Notes on a minibinder against interleukin-1 from Diprotodontia

The target was interleukin-1 from Diprotodontia, in a sequence that may cover one domain of it.

Target sequence: WSLILVFPALLTSVPCRDKSLENGKGNPIYLGVEGHKLCLCCEASGGQPILKLEEKDIMKLYHAPKAEKPFVFHVNTNGTTSTFQSAAYPGWFICSSTEKGKPVKMTKDVGKDNTAFYFDPKV

Starting binder, the first baseline: QKRRKRKLKLKFDASNFSEKTLKIMREYVEEFLKNNPEYFYDDDYDPEEAYEEMKENLKILDKLLQ

Predicted starting complex, target first:
């Protein structure tokens, strides 16, 4: 029995305003599901960073003076695509699965896994 | 409102999600199935595919929340 959700989501982002994260690794942001109190986060499970959704109000994150690092991703844009690096786990990136039924995950092997995403930030 | 947001297919292994998160995800899925929300009818996304995926999500979420 598979516990894999294929979750079509409308994602939105807000800046992370904690200046201690202005460290040259890309713009720090929070990522949430539009219209709901769900945010992407990266936390350890069994010694390995995993990507998960967690109940969290993205506007409370936005207004907080100090970052909650598991919810922060550094965005780097190269042309039309962007990468998303965990602030809590430097060197680990969000990657898409190239195989059906595999979850979206964190990876440190950016040369092997697809870490490039089309991302439409607000202008 | 002119602003566009990114619609993505996210694939999660939900085995380690909290009950609170799973309940909110089920609420989202139930709302989607009931309302067939027009924001997924953007030119970039297939609404029929999304609907079928949400039906499958509901089955999985119901089992996880038993």
């Amino acid at each position: 029995w598979s516990l894999i959700l294929v979750f079509p989501a409308l994602l939105t982002s807000v800046p992370c305003r904690d200046k201690s994260l202005e460290n040259g690794k890309g713009n720090p942001i929070y990522l949430g599901v539009e219209g709901h109190k769900l945010c992407l986060c990266c936390e350890a499970s069994g010694g390995q960073p995993i990507l998960k959704l967690e109940e969290k109000d993205i506007m409370k994150l936005y207004h907080a003076p100090k970052a909650e690092k598991p919810f922060v991703f550094h965005v780097n844009t190269n042309g039309t695509t962007s990468t998303f690096q965990s602030a809590a786990y430097p060197g680990w990136f969000i990657c898409s699965s190239t195989e059906k039924g595999k979850p979206v995950k964190m990876t440190k092997d950016v040369g092997k896994d697809n870490t490039a995403f089309y991302f439409d930030p607000k202008v | 409102q002119k602003r566009r947001k990114r619609k993505l297919k996210l694939k999660f292994d939900a085995s380690n999600f909290s009950e609170k998160t799973l309940k909110i995800m089920r609420e989202y899925v139930e709302e989607f199935l009931k309302n067939n929300p027009e924001y997924f009818y953007d030119d970039d996304y297939d609404p029929e595919e999304a609907y079928e995926e949400m039906k499958e999500n509901l089955k999985i979420l119901d089992k996880l929340l038993q």

Every structure and every outcome below was computed; none was measured in an assay.

The first candidate carried R6I, in the binder's first strand. The substitution was predicted to stabilize the complex by a large margin, and it became the baseline. Arg6 had packed on target Tyr118 and hydrogen-bonded to that residue's backbone. Ile6 gave this up, kept the backbone hydrogen bond with target Leu11, and packed on Leu11, Phe84, Phe117 and Phe119. A greasy side chain probably suits this aromatic patch better than a charged one.

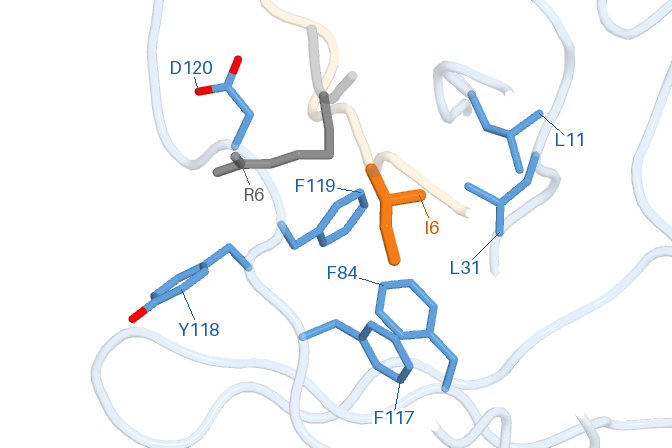
Close-up of R6I, with the old side chain in gray, the new one in orange and target residues Leu11, Leu31, Phe84, Phe117, Tyr118, Phe119 and Asp120 in blue. The close-ups each come from a single predicted structure, whose polar contacts are dashed; the discussion ignores those that don't recur across predictions.

Next came L8V/D13F/Y28V/N57F, spread over strand 1 and both helices. Predicted affinity fell steeply, and the baseline stood. In the baseline, Leu8 packed on target Leu11, Ile94, Val104 and Phe117; Asp13 on Ile4; and Tyr28 on Phe7, Val33 and His36. Asn57 packed on Leu5 and hydrogen-bonded to the backbone of Val6. The model could not place the new binder convincingly, so there were no new contacts to compare and no way to tell which substitution did the damage.

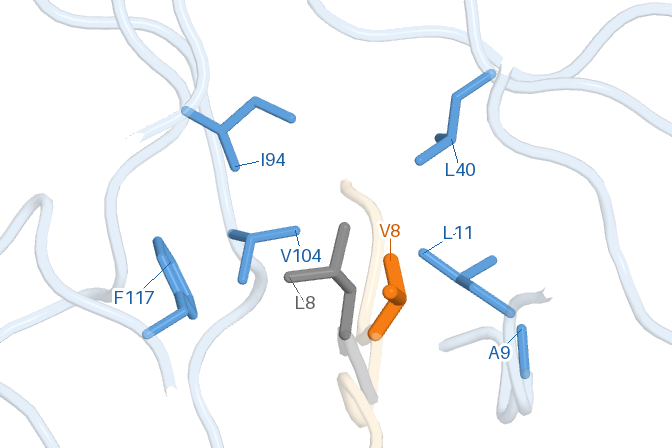
Close-up of L8V beside target residues Ala9, Leu11, Leu40, Ile94, Val104 and Phe117.

A14G/M25R/E27L/D43A followed, touching two loops and helix 1. By the score this candidate was far inferior, and the baseline was kept. Gly14 held the backbone hydrogen bond with target Leu3 but lost alanine's packing on Leu5. Met25 had packed on Phe7 and Leu38; Arg25 packed on Phe7 and His36. Glu27 and Asp43 had made only slight contacts, which their replacements did not keep. Away from these sites, binder Arg4 lost its hydrogen bonds with target Ser13. Putting a charge where Met25 had met Leu38 may have hurt, but the four changes were not separated.

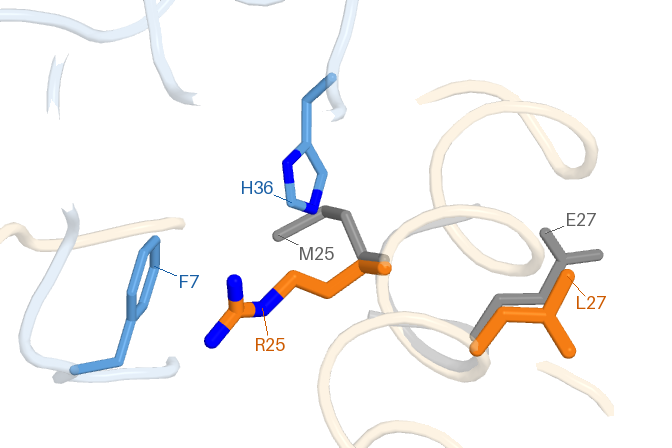
Close-up of M25R and E27L near target residues Phe7 and His36, with the old binder laid onto the new pose.

K9A was tried alone, in strand 1. It was expected to reduce affinity, and the baseline did not change. Lys9 had packed on target Val6, Gly101 and Pro103, and its side chain had hydrogen-bonded to the backbone of Gly101. Ala9 retained only the backbone hydrogen bond with Val104. The short methyl group probably could not replace either the packing or the polar contact of the long lysine.

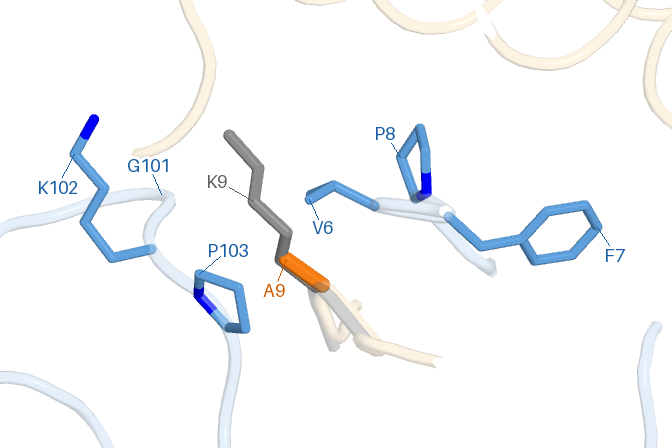
Close-up of K9A beside target residues Val6, Phe7, Pro8, Gly101, Lys102 and Pro103.

The candidate K11E/F12L/F17Y/Y51R changed two strand residues, one loop residue and one in helix 2. It was superior by the score, and all four substitutions passed into the baseline. Glu11 packed on target Ile4 and Pro103, as Lys11 had. Leu12 kept its backbone hydrogen bond with Leu5 and most of phenylalanine's packing, though not that on Leu51. Tyr17 still packed on Lys52, and added packing on Glu54 and a hydrogen bond to the backbone of Leu53. Position 51 had no steady contact before or after. Tyrosine's added hydroxyl offers a plausible reason for part of the gain, but no variant isolated it.

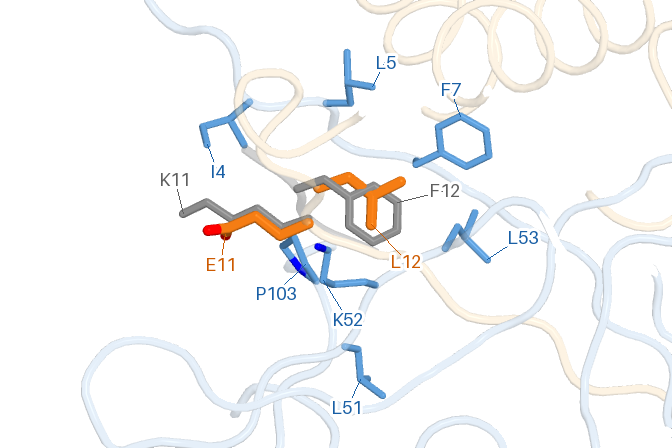
Close-up of K11E and F12L beside target residues Ile4, Leu5, Phe7, Leu51, Lys52, Leu53 and Pro103.

K5G/L8M/L12F/I24L combined three strand changes with one in helix 1. This candidate was predicted to destabilize the complex, so the baseline remained. Lys5 had packed on target Leu10 and Thr12, formed a salt bridge with Glu34 and shared a backbone hydrogen bond with Asp120; Gly5 made only faint contacts. Met8 lost the packing on Phe117, Phe12 lost that on Leu5, and Leu24 kept the contacts of Ile24. Arg4 again lost its hydrogen bonds with Ser13. Loss of the lysine's charge may have contributed, although the group cannot be divided.

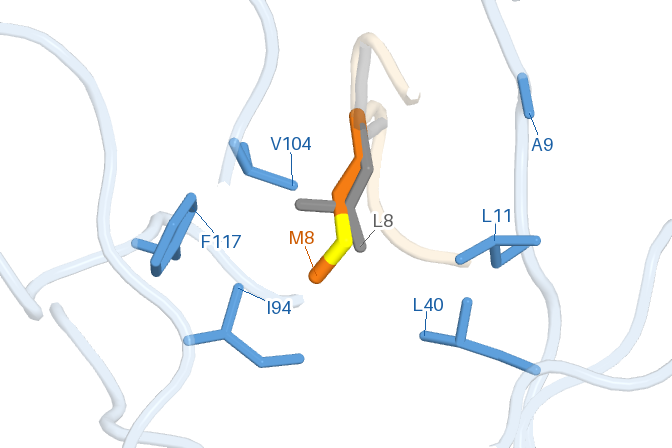
Close-up of L8M beside target residues Ala9, Leu11, Leu40, Ile94, Val104 and Phe117.

With K7M/Y28A/D44N/E53R, the changes fell in strand 1, helix 1, a loop and helix 2. Predicted affinity hardly moved, and the baseline was retained. Lys7 had only grazed the target, whereas Met7 packed on Pro8, Ala9 and Leu10. Ala28 kept tyrosine's contact with His36 but lost Phe7 and Val33. Asn44 lost a faint touch on Tyr118, while Arg53 held glutamate's packing on Val6 and added Pro8. Hydrophobic contact gained at position 7 may have offset what the small alanine gave up.

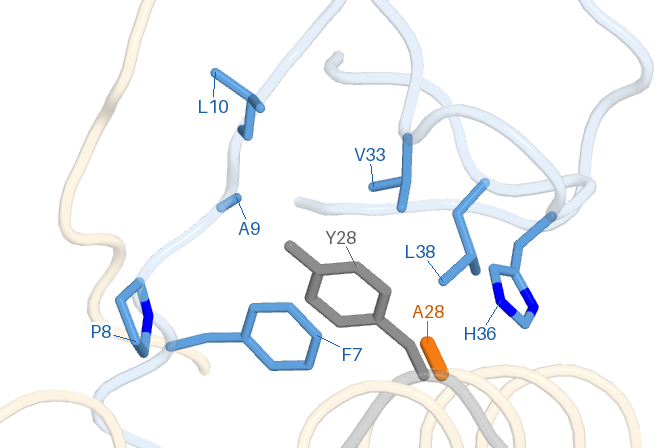
Close-up of Y28A beside target residues Phe7, Pro8, Ala9, Leu10, Val33, His36 and Leu38.

K7Y tested strand position 7 by itself. It was neither clearly superior nor inferior by the score, and Lys7 stayed in the baseline. Tyr7 packed on target Pro8, where lysine had brushed Ala9 and Leu10. Nearby, binder Phe40 exchanged its packing on Pro8 and Ala9 for Leu10. The aromatic ring found a partner, but the rearrangement around it may have cancelled any benefit.

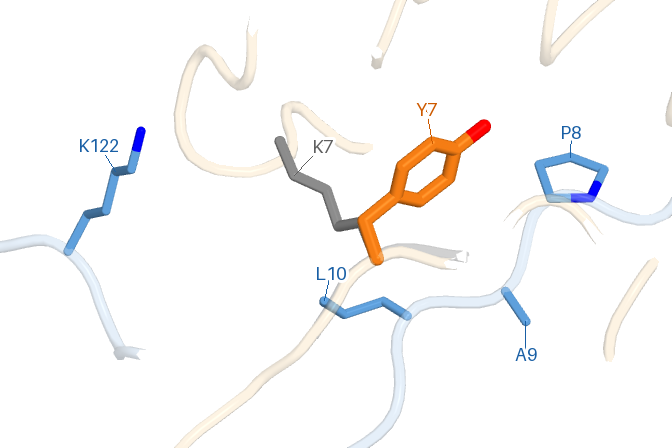
Close-up of K7Y beside target residues Pro8, Ala9, Leu10 and Lys122.

I6W/K7V/M25L/E31L paired two strand substitutions with two in helix 1. The combination was expected to hurt, and the baseline was not replaced. Trp6 kept isoleucine's partners, target Leu31, Phe84, Phe117 and Phe119, and added Leu11; Val7 packed on Pro8 and Leu10. Leu25, however, lost methionine's contact with Leu38, and Leu31 could not make the hydrogen bond that Glu31 had made to target His36. Arg4's hydrogen bonds with Ser13 disappeared as well. The missing polar contacts may outweigh the added packing, but no single change can be blamed.

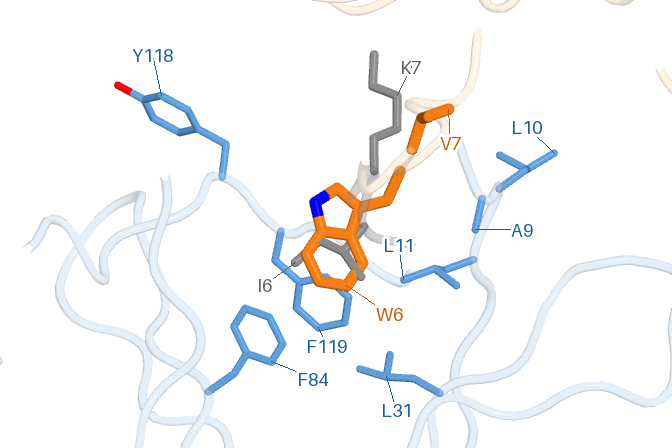
Close-up of I6W and K7V beside target residues Ala9, Leu10, Leu11, Leu31, Phe84, Tyr118 and Phe119.

I6V revisited the same strand position alone. Predicted affinity was essentially unchanged, and Ile6 remained in the baseline. Val6 held the backbone hydrogen bond with target Leu11 and the packing on Leu31, Phe84 and Phe119, losing only Phe117. Valine is slightly smaller but equally nonpolar, which probably explains why so little changed.

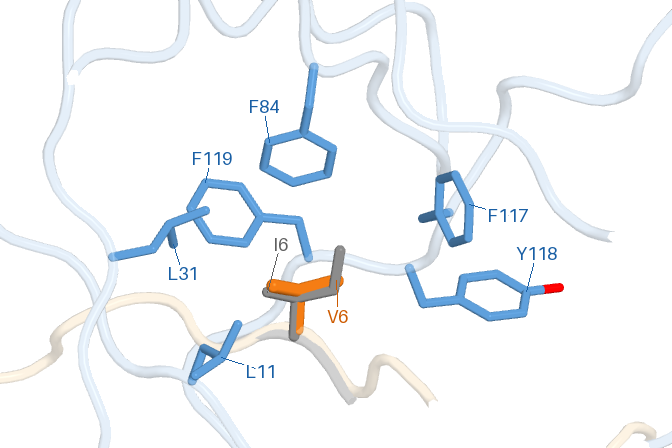
Close-up of I6V beside target residues Leu11, Leu31, Phe84, Phe117, Tyr118 and Phe119.

In K5R, one basic strand residue replaced another. The score was about level, and the baseline kept Lys5. Arg5 lost the salt bridge with target Glu34 but retained its packing on Leu10 and Thr12 and the backbone hydrogen bond with Asp120, and it also packed on Lys122. The preserved positive charge and long side chain may account for the tolerance.

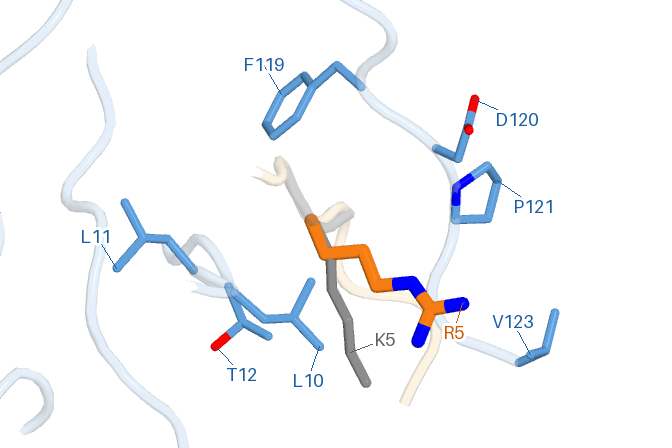
Close-up of K5R beside target residues Leu10, Leu11, Thr12, Phe119, Asp120, Pro121 and Val123.

A50V changed a single residue in helix 2. It was expected to enhance affinity, and Val50 joined the baseline. Both alanine and valine packed on target Pro8, so the listed partner was the same. Tyr28 gained a hydrogen bond to the backbone of Pro8, and small packing gains appeared at Ile6 and Leu10. Valine's larger nonpolar surface probably covers the proline better.

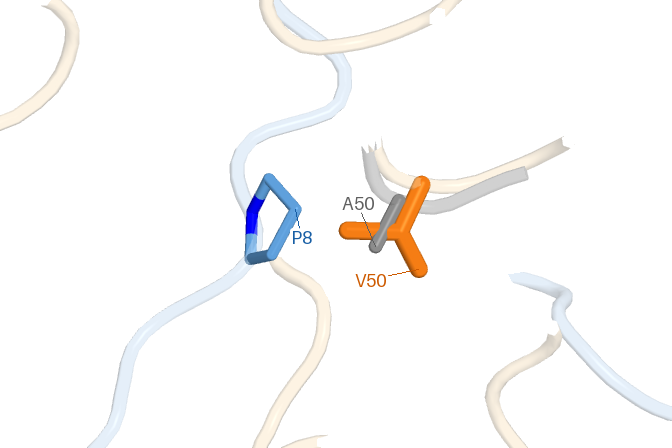
Close-up of A50V beside target residue Pro8.

L8Y/L10R/Y45Q/E53R altered two strand residues, a loop residue and one in helix 2. The candidate was predicted to destabilize the complex severely, leaving the baseline in place. Leu8 had packed on target Leu11, Ile94, Val104 and Phe117, and Leu10 on Leu40, Leu51 and Leu53. Tyr45 had packed on Gly101 and Glu53 on Val6. No trustworthy placement emerged for the new binder. A charged arginine among three target leucines is a likely problem, though the other changes cannot be cleared.

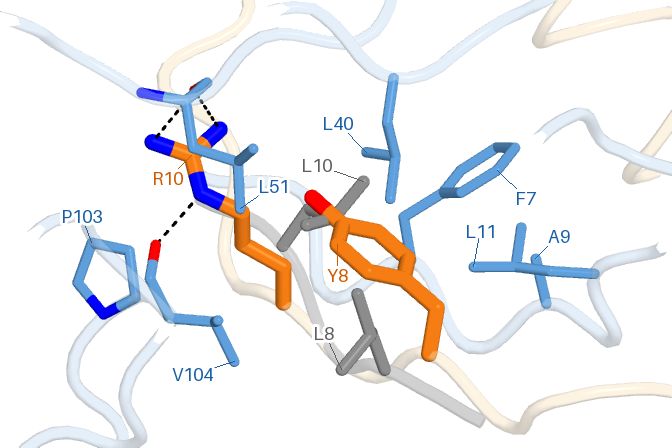
Close-up of L8Y and L10R beside target residues Phe7, Ala9, Leu11, Leu40, Leu51, Pro103 and Val104.

I6W/T21R/I24F/E31M changed strand 1 and three positions in helix 1. Its predicted affinity dropped sharply, and the baseline held. Trp6 added target Ile94 and Phe119 to isoleucine's partners, and Arg21 hydrogen-bonded to the backbone of Leu53. Phe24 traded Glu55 for His36 while keeping Leu38. Met31 lost the hydrogen bond to His36, and elsewhere the Lys5 salt bridge with Glu34 was gone. Lost polar pairing may have contributed, but the contacts do not fully explain so large a fall.

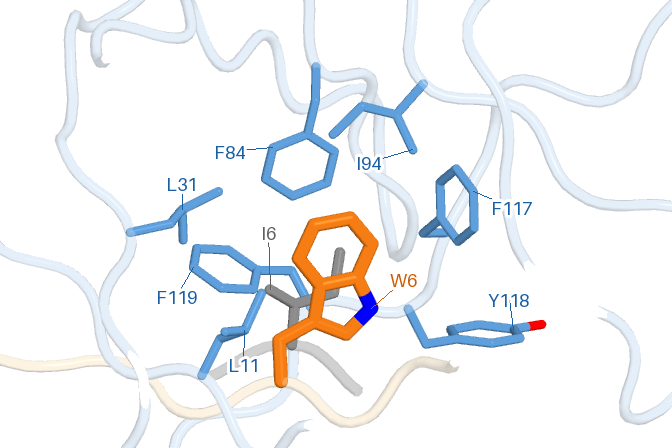
Close-up of I6W beside target residues Leu11, Leu31, Phe84, Ile94, Phe117, Tyr118 and Phe119.

L12K was a lone strand substitution. It was far inferior by the score, and Leu12 stayed. Leucine had packed on target Leu5, Phe7, Lys52 and Leu53 and shared a backbone hydrogen bond with Leu5. Lys12 instead packed on Ser2 and Leu3, shared a backbone hydrogen bond with Leu3 and reached the backbone of Trp1 with its side chain. A charged lysine probably fits poorly in a greasy site that also contains a target lysine.

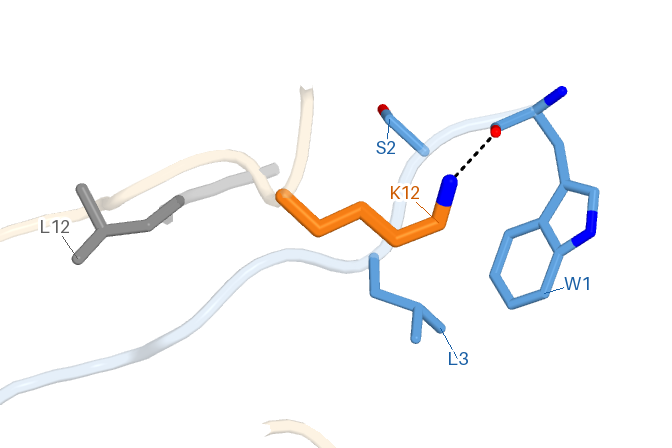
Close-up of L12K near target residues Trp1, Ser2 and Leu3, with the old binder laid onto the new pose.

R3E/I6L/Y28N/E53R spanned a loop, strand 1 and both helices. The set was expected to reduce affinity greatly, and none of it was adopted. Glu3 packed on target Thr12 instead of Val14. Leu6 kept isoleucine's contacts and added Phe119, while Arg53 kept Val6 and added Pro8. Asn28 lost Val33 and tyrosine's hydrogen bonds to the backbones of Pro8 and Leu10. Arg4's hydrogen bonds with Ser13 and Lys5's with Asp120 also vanished. Asparagine's smaller, nonaromatic side chain may be part of the cause, but the effects remain entangled.

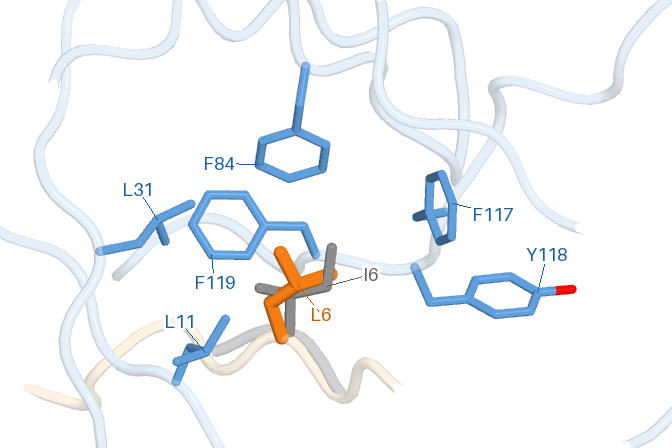
Close-up of I6L beside target residues Leu11, Leu31, Phe84, Phe117, Tyr118 and Phe119.

K5F/L10E/M25I/N57F changed two strand residues and one in each helix. It was predicted to weaken the complex drastically, and the baseline was unchanged. The replaced side chains had supplied Lys5's salt bridge with target Glu34, Leu10's packing on Leu40, Leu51 and Leu53, Met25's packing on Phe7 and Leu38, and Asn57's hydrogen bond to the backbone of Val6. The new binder had no reliable placement. A negative charge at position 10 probably clashes with that leucine-rich surface, but the individual effects are unknown.

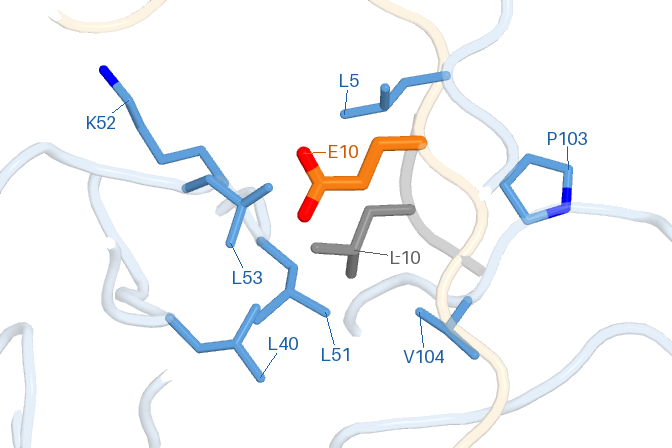
Close-up of L10E beside target residues Leu5, Leu40, Leu51, Lys52, Leu53, Pro103 and Val104.

The best design overall was the A50V candidate, which combined R6I, K11E, F12L, F17Y, Y51R and A50V. It was predicted to be far superior to the starting binder.

Final binder: QKRRKIKLKLELDASNYSEKTLKIMREYVEEFLKNNPEYFYDDDYDPEEVREEMKENLKILDKLLQ

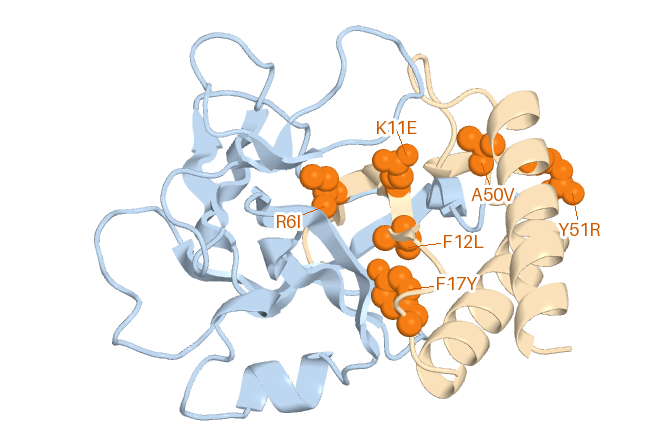
The whole final complex, with the target in pale blue, the binder in pale orange and the side chains that differ from the start as orange spheres.

The predictions favor a binder whose first strand pairs with the target's backbone and presents nonpolar side chains at positions 6, 8, 10 and 12. Position 6 wants a medium-sized aliphatic residue: isoleucine far outdid arginine, and valine matched it. Tryptophan and leucine appeared there only in losing groups, so their own effects are unclear. Leucine suits position 12, where lysine alone was very costly; phenylalanine there was never isolated. Leucines at 8 and 10 look worth keeping, with charge at 10 especially suspect, though each was changed only in combination.

Between these residues, long basic side chains have a role. Lys9 outperformed alanine, and position 5 accepted lysine or arginine. Position 7 was more permissive, since tyrosine made little difference. In helix 2, valine at 50 was favored over alanine against target Pro8. Tyr17, Glu31 and Asn57 supply polar contacts that seem worth preserving, but none was tested alone. The main things to avoid are charge in the greasy strand sites, shortening Lys9, and broad sets of changes that disturb several anchors at once.